Target: predicted RNA-binding protein containing a PUA-like domain, from bacteria

Target sequence: MAKWLFKSEPNVWSWDMQVAKGDVGEEWNGVRNYLARNNMRAMQIGDQGFFYHSNIGKEIVGIVEVCALSHQDSTTDDPRWDCVDIRAVRPLKRPVTLAEVKGDPRLSEMALVTSMRLSVQPVTEEEWKIVCELGEIDP

Starting antibody Fv, numbered sequentially along each chain: VH: EVKLEESGGGLVQPGGSMKLSCAASGFEFEWRNMDWVRQSPEKGLEWVAEIKGLMQNSATNYAESVKGRFTISRDDSRSVVYLQMNNLKPEDTGIYYCTGIAFDYWGQGTTLTVSS VL: DIVLTQSPASLAVSLGQRATISCRASESLKSRFKDDLNWFQQKAGQPPKFLIYAAKRLRSGVPARFSGSGSGTDFSLIIHPVEEDDTAVYFCQQRKSLITTFGGGTKLEIK

All structures and binding outcomes here are computational estimates, and none has been measured.

## Design 1

Problem: What does VH Ile101Leu do in CDR-H3?

Solution: It ranks level with the starting design, which remains the baseline. Isoleucine grazes target Asp23, Glu65 and Arg87, and leucine grazes only Arg87. Neither isomer makes substantial contact, though VH Glu28 gains a hydrogen bond to target Gln48.

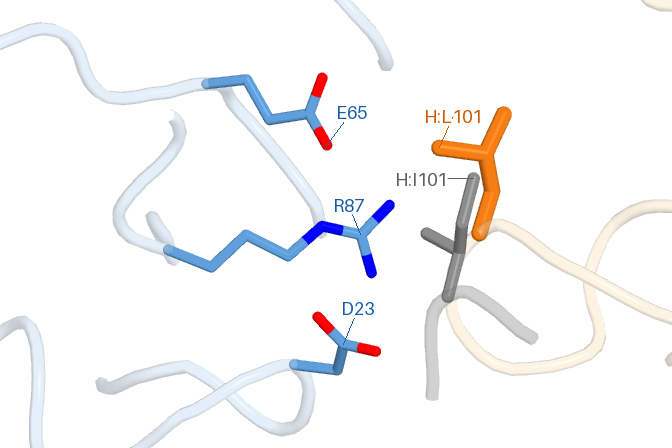
VH Ile101Leu near target Asp23, Glu65 and Arg87, with the old side chain gray, the new one orange and target residues blue. Each close-up shows one of several predicted models, with close polar atoms joined by dashes; some don't hold up in repeat predictions, and the text doesn't count them.

## Design 2

Problem: How does VL Arg32Pro/Lys34Tyr fare in CDR-L1?

Solution: It scores far below the baseline and cannot be placed reliably on the target. VL Arg32 had touched target Trp13 and formed a salt bridge with Glu26, while VL Lys34 hydrogen-bonded to the target Gly25 backbone. Losing two positive charges beside an acidic loop may hurt, as may proline's rigidity.

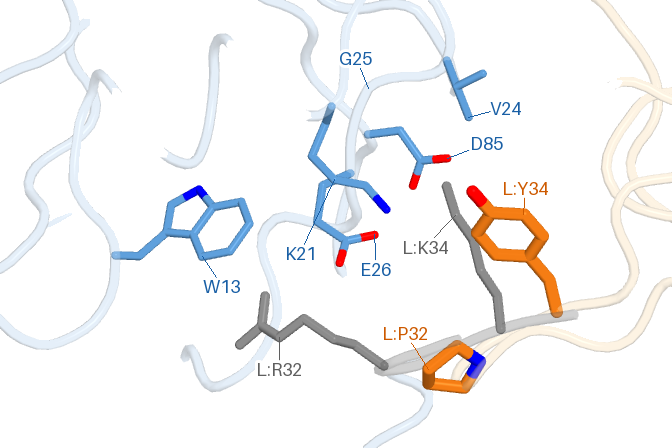
VL Arg32Pro/Lys34Tyr with target Trp13, Gly25 and Glu26.

## Design 3

Problem: What follows from VH Ile101Phe with VL Phe33Tyr?

Solution: The predicted effect is strongly positive, and this becomes the baseline. VH Phe101 rests against target Arg87, a natural partner for an aromatic ring. VL Tyr33 lies against target Ser74, where phenylalanine had also reached Glu26, Asn29 and Thr75.

VH Arg32 also rearranges, leaving its salt bridge with target Glu65 and the like charge of Arg87 to contact Asp23 and hydrogen-bond to the Ala88 and Val89 backbone. This may contribute, but neither mutation can be credited alone.

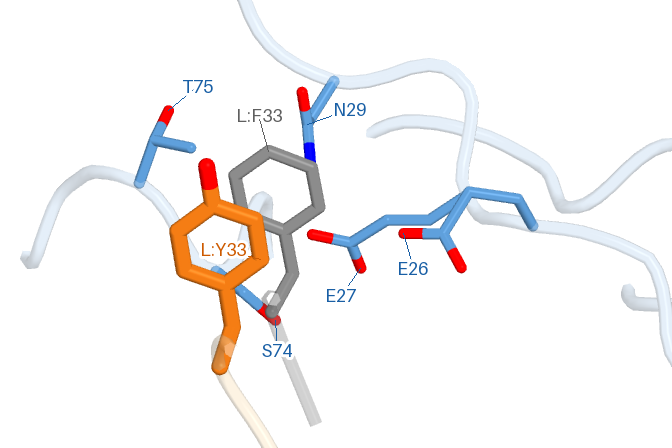
VL Phe33Tyr with target Glu26, Asn29, Ser74 and Thr75.

## Design 4

Problem: What happens with VH Ala102Tyr in CDR-H3?

Solution: The design ranks lower. Tyrosine meets target Asp23 and Val24 just as alanine does, but VH Arg32 loses Asp23 and its backbone hydrogen bonds, returning to target Glu65 and Arg87. The bulky ring probably disturbs that neighboring arrangement.

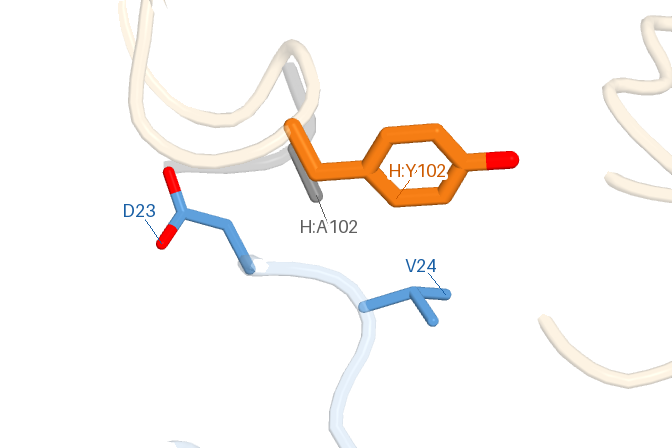
VH Ala102Tyr with target Asp23 and Val24.

## Design 5

Problem: How does VH Phe101Tyr with VL Ser60Thr compare?

Solution: The ranking is essentially unchanged, so the baseline stays. VH Tyr101 keeps the contact with target Arg87, suggesting that either ring serves. In CDR-L2, serine sits against target Ile45, whereas threonine only brushes Ile45 and Leu69.

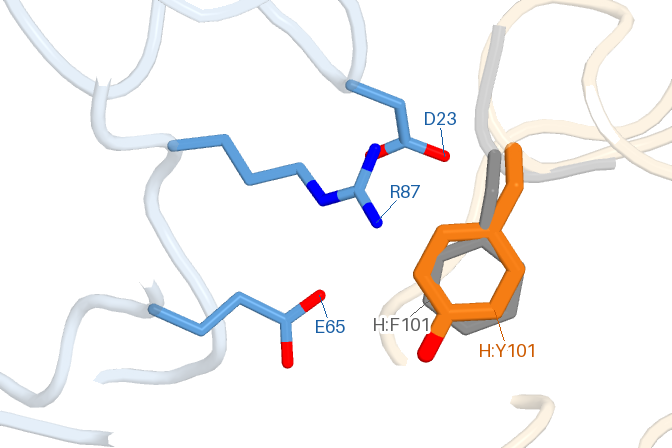
VH Phe101Tyr with target Asp23, Glu65 and Arg87.

## Design 6

Problem: What comes of VH Met55Trp/Ala102Thr with VL Tyr53Phe/Arg95Lys?

Solution: It ranks much lower, with no dependable model of the complex. In CDR-H2, VH Met55 had nestled among target Trp15, Val19 and Ala88 through Pro91, where a rigid tryptophan may not fit. The other mutations alter contacts with target Asp23, Val24 and Ala68, so the cause remains uncertain.

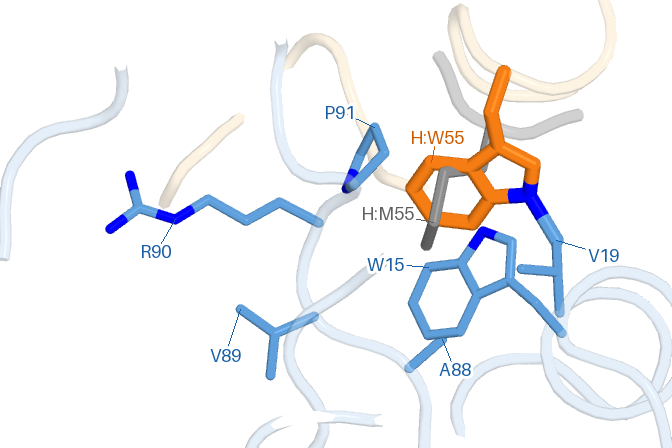
VH Met55Trp with target Trp15, Val19 and Ala88 through Pro91.

## Design 7

Problem: Where does VH Glu28Asp/Phe101Asn with VL Tyr53Trp/Ser60Arg rank?

Solution: It scores well below the baseline, and its placement is uncertain. VH Asn101 removes the ring beside target Arg87, and VH Asp28 shortens a side chain that only just reached target Arg90. The VL mutations add bulk where framework Tyr53 met target Ala68 and Ser60 met target Ile45. Lost contact and crowding are both plausible causes.

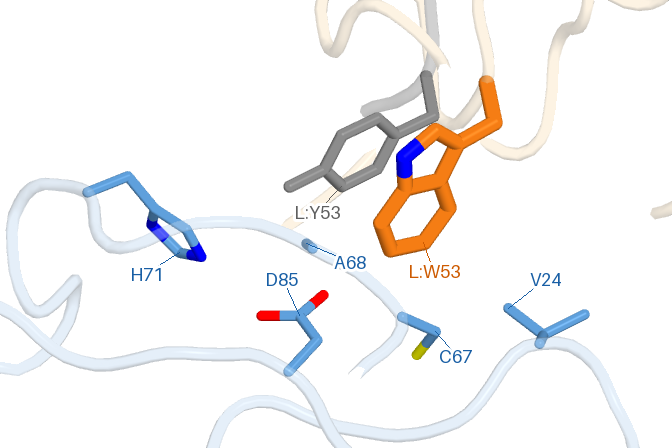
VL Tyr53Trp with target Ala68, His71 and Asp85.

## Design 8

Problem: What is the effect of VH Trp31Leu/Arg32Gln/Asp104Asn with VL Ser60Lys?

Solution: The predicted effect is strongly negative, and no trustworthy pose emerges. VH Trp31 had covered target Arg90 and Pro91, while VH Arg32 and Asp104 formed salt bridges with target Asp23 and Arg87, respectively. Neutral amides cannot replace those charge pairs, and leucine offers less surface, which together may explain the drop. Lysine also lengthens the VL side chain beside target Ile45.

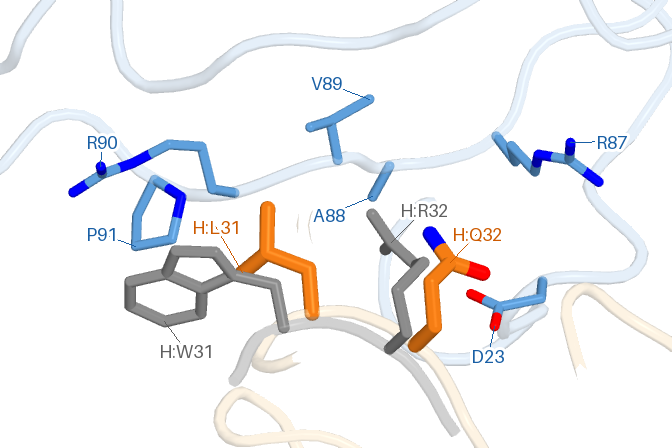
VH Trp31Leu/Arg32Gln laid onto the baseline pose, with target Asp23 and Arg87 through Pro91.

## Design 9

Problem: What does VH Asn33Gln change in CDR-H1?

Solution: It scores above the baseline and replaces it. Both residues hydrogen-bond to target Asp23 through their own backbone, and VH Met55 loses its contact with target Val89. These contacts do not explain the gain.

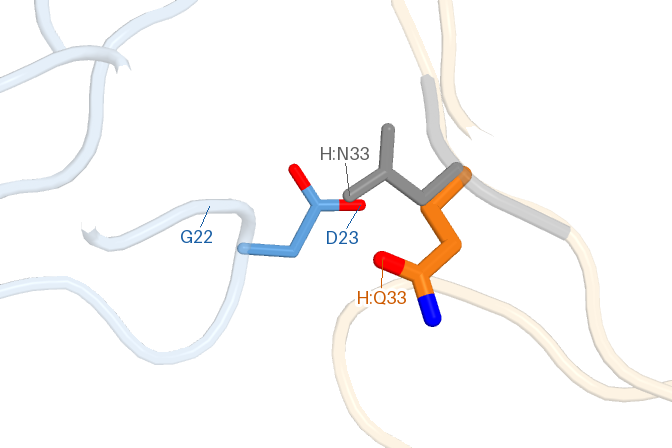
VH Asn33Gln with target Gly22 and Asp23.

## Design 10

Problem: How does VH Trp31Phe/Phe101Ser with VL Lys34Tyr/Tyr53Gln perform?

Solution: It ranks far lower. VH Phe31 keeps target Arg90 and Pro91 and adds Val89, while both VL positions make only glancing contacts before and after. VH Ser101, however, scarcely reaches target Arg87, and VH Arg32 now lies near that like charge. Losing the ring at VH 101 is a plausible cause, though it is not isolated.

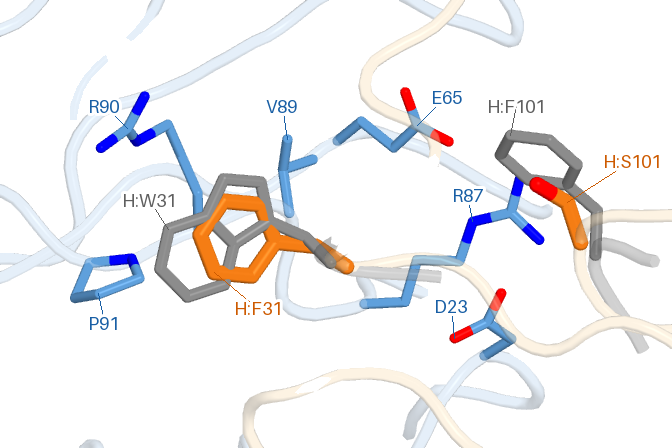
VH Trp31Phe/Phe101Ser with target Arg87, Val89, Arg90 and Pro91.

## Design 11

Problem: What results from VL Tyr33Ser/Lys34Arg/Arg57Met/Ser60Asp?

Solution: The predicted effect is negative. VL Ser33 hydrogen-bonds to target Ser74 but gives up the tyrosine's hydrogen bond to Glu26 and contact with Glu27. VL Met57 keeps target His71 but loses the Glu27 salt bridge and Ser74 hydrogen bond. A new salt bridge from VL Arg34 to target Asp85, and closer contact between VL Asp60 and target Ile45, apparently do not compensate.

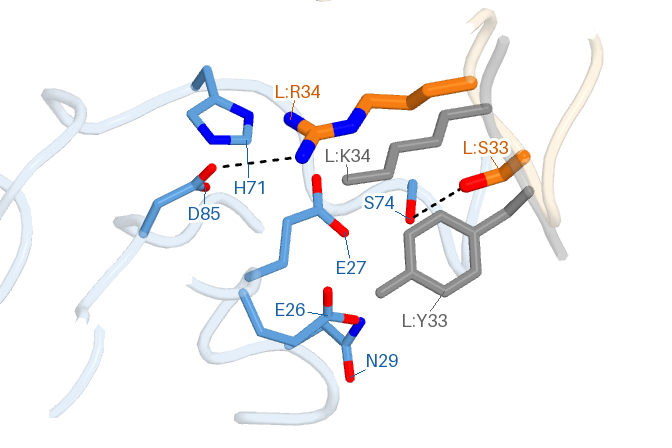
VL Tyr33Ser/Lys34Arg with target Glu26, Glu27, Ser74 and Asp85.

## Design 12

Problem: How does VH Gln56Ile with VL Tyr33Phe compare?

Solution: This pair scores below the baseline. VH Ile56 still touches target Val19 but cannot keep glutamine's hydrogen bond to its backbone. VL Phe33 lies against target Ser74 and Thr75, without the tyrosine's hydrogen bond to Glu26. Either mutation could be responsible.

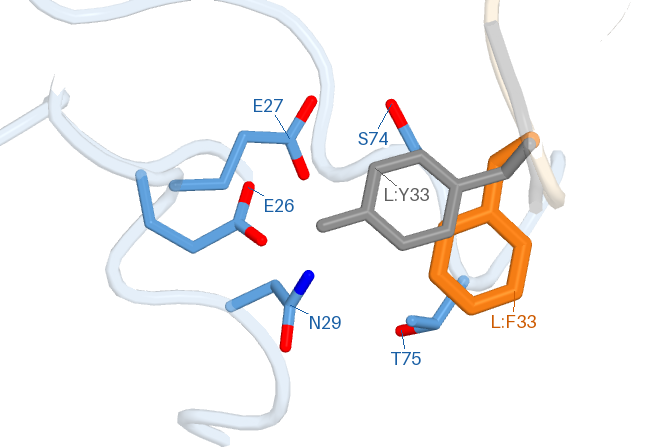
VL Tyr33Phe with target Glu26, Ser74 and Thr75.

## Design 13

Problem: What does VL Arg57Leu do in CDR-L2?

Solution: The predicted effect is neutral, and the baseline stays. Leucine keeps target His71 while losing the Glu27 salt bridge and Ser74 hydrogen bond. VL Tyr53 gains a hydrogen bond to target Asp85, and VL Arg59 nears the like charge of target Arg87. The arginine's polar contacts seem replaceable, which makes the methionine a less likely cause of design 11's decline.

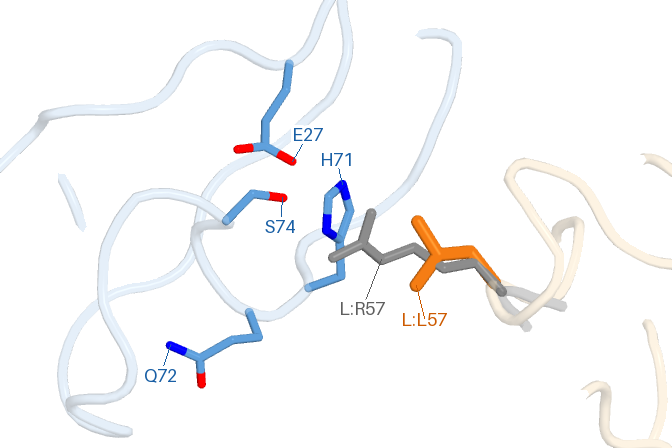
VL Arg57Leu with target Glu27, His71 and Ser74.

## Design 14

Problem: Where does VH Glu30Ile/Gln56Leu with VL Lys30Arg/Thr100Leu rank?

Solution: It ranks higher and becomes the baseline. VH Leu56 keeps a nonpolar contact with target Val19 without the backbone hydrogen bond, so that bond appears dispensable. The other three positions have no lasting target contact before or after, while VL Ser60 settles against target Ile45. The contacts do not reveal which mutation helps.

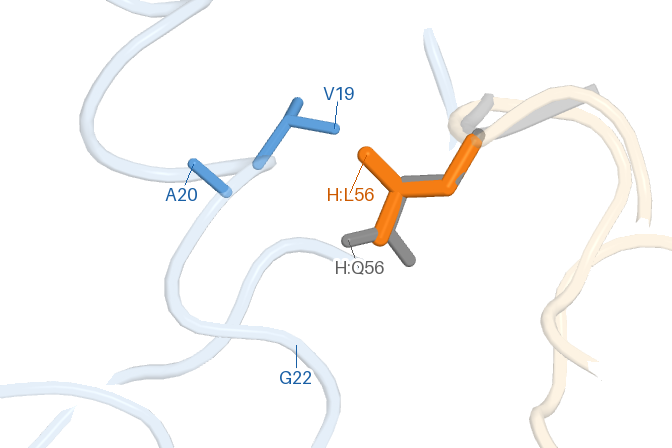
VH Gln56Leu with target Val19, Ala20 and Gly22.

## Design 15

Problem: What happens with VH Asp104Glu and VL Tyr33Gln/Tyr53Phe/Arg57Gly?

Solution: The design scores below the baseline. Despite keeping its charge, VH Glu104 loses the salt bridge to target Arg87, suggesting that length matters. VL Gly57 gives up target Glu27, His71, Gln72 and Ser74, although VL Lys34 takes over the Glu27 salt bridge. VL Gln33 hydrogen-bonds to target Ser74 but loses Thr75, and VL Phe53 retains target Ala68. These losses may share the blame.

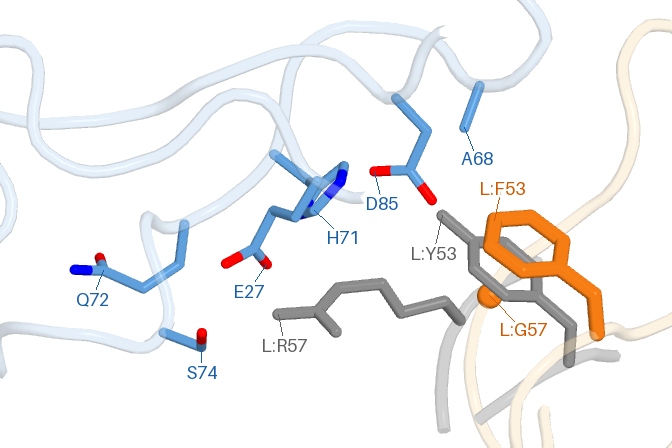
VL Tyr53Phe/Arg57Gly with target Glu27, Ala68, His71 and Ser74.

## Design 16

Problem: What is the effect of VH Trp31Arg in CDR-H1?

Solution: It ranks much lower, and the binder shifts. Tryptophan lay against target Arg90 and Pro91, whereas arginine pairs with Glu65. VH Glu28 loses its salt bridge to target Arg90, and VH Arg32 leaves target Asp23 and the Ala88 backbone for Glu65 and Arg87. The ring probably anchors this loop in a way that new salt bridges cannot.

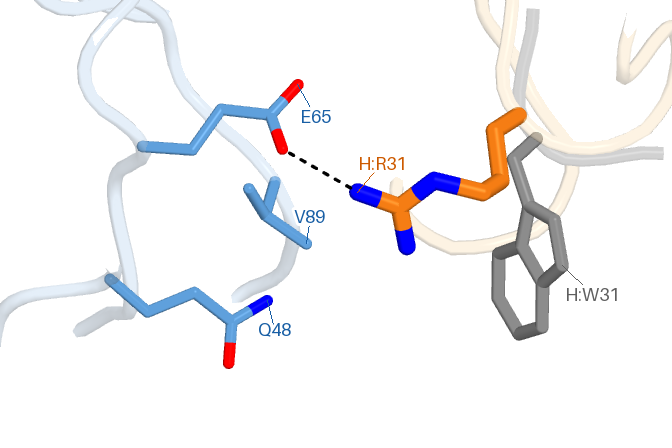
VH Trp31Arg with target Gln48, Glu65 and Val89, the baseline binder laid onto the variant's pose.

## Design 17

Problem: How does VH Ala102Gly/Asp104Tyr with VL Arg59Leu/Arg95Leu fare?

Solution: The predicted effect is strongly negative. VH Gly102 loses target Val24 and only skims Asp23, while VH Tyr104 forfeits the salt bridge to target Arg87. The VL leucines lose target Val24 at position 95 and a faint Cys67 contact at 59. VH Arg32 again abandons its backbone hydrogen bonds, suggesting that it depends on its CDR-H3 neighbors.

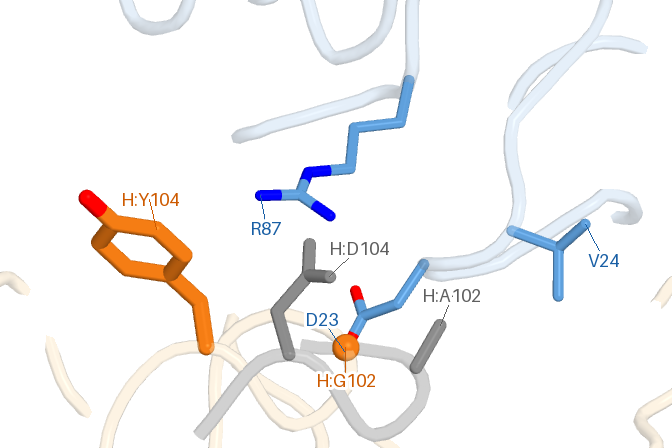
VH Ala102Gly/Asp104Tyr with target Asp23, Val24 and Arg87.

## What the target wants

Design 14 is the best overall, scoring far above the start with a confidently predicted interface. It carries VH Glu30Ile/Asn33Gln/Gln56Leu/Ile101Phe and VL Lys30Arg/Phe33Tyr/Thr100Leu.

Final sequences: VH: EVKLEESGGGLVQPGGSMKLSCAASGFEFIWRQMDWVRQSPEKGLEWVAEIKGLMLNSATNYAESVKGRFTISRDDSRSVVYLQMNNLKPEDTGIYYCTGFAFDYWGQGTTLTVSS VL: DIVLTQSPASLAVSLGQRATISCRASESLRSRYKDDLNWFQQKAGQPPKFLIYAAKRLRSGVPARFSGSGSGTDFSLIIHPVEEDDTAVYFCQQRKSLILTFGGGTKLEIK

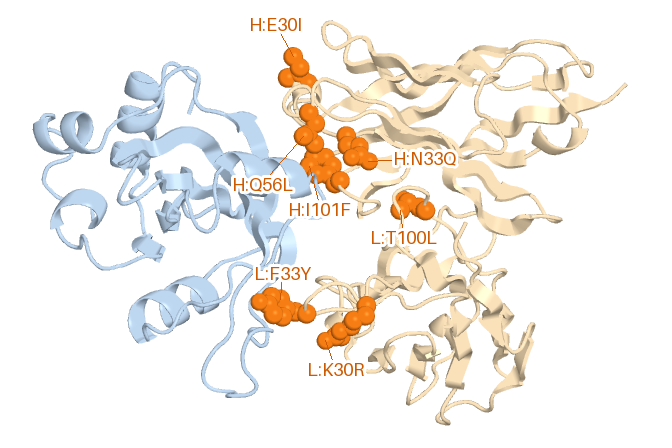
The final complex, with the target pale blue, the binder pale orange and side chains that differ from the start as orange spheres.

The predictions favor a VH grip on the target strand from Arg87 to Pro91. Trp31 covers target Arg90 and Pro91, and flexible Met55 fits between that strand and the Trp15–Val19 helix, with Leu56 alongside. Target Arg87 is best met by an aromatic ring at VH 101 and aspartate at VH 104. VH Arg32 links target Asp23 to the Ala88 and Val89 backbone, with glutamine favored at VH 33 and a small alanine at VH 102.

On VL, the higher-ranking designs keep Tyr33 near target Ser74, Tyr53 near Ala68 and Ser60 near Ile45. VL 57 accepts arginine or leucine against target His71.

The clearest mutations to avoid are arginine at VH 31 and tyrosine at VH 102. Evidence from combined mutations also argues against small polar residues at VH 101, tryptophan at VH 55, replacing VH Asp104, and removing both VL Arg32 and Lys34.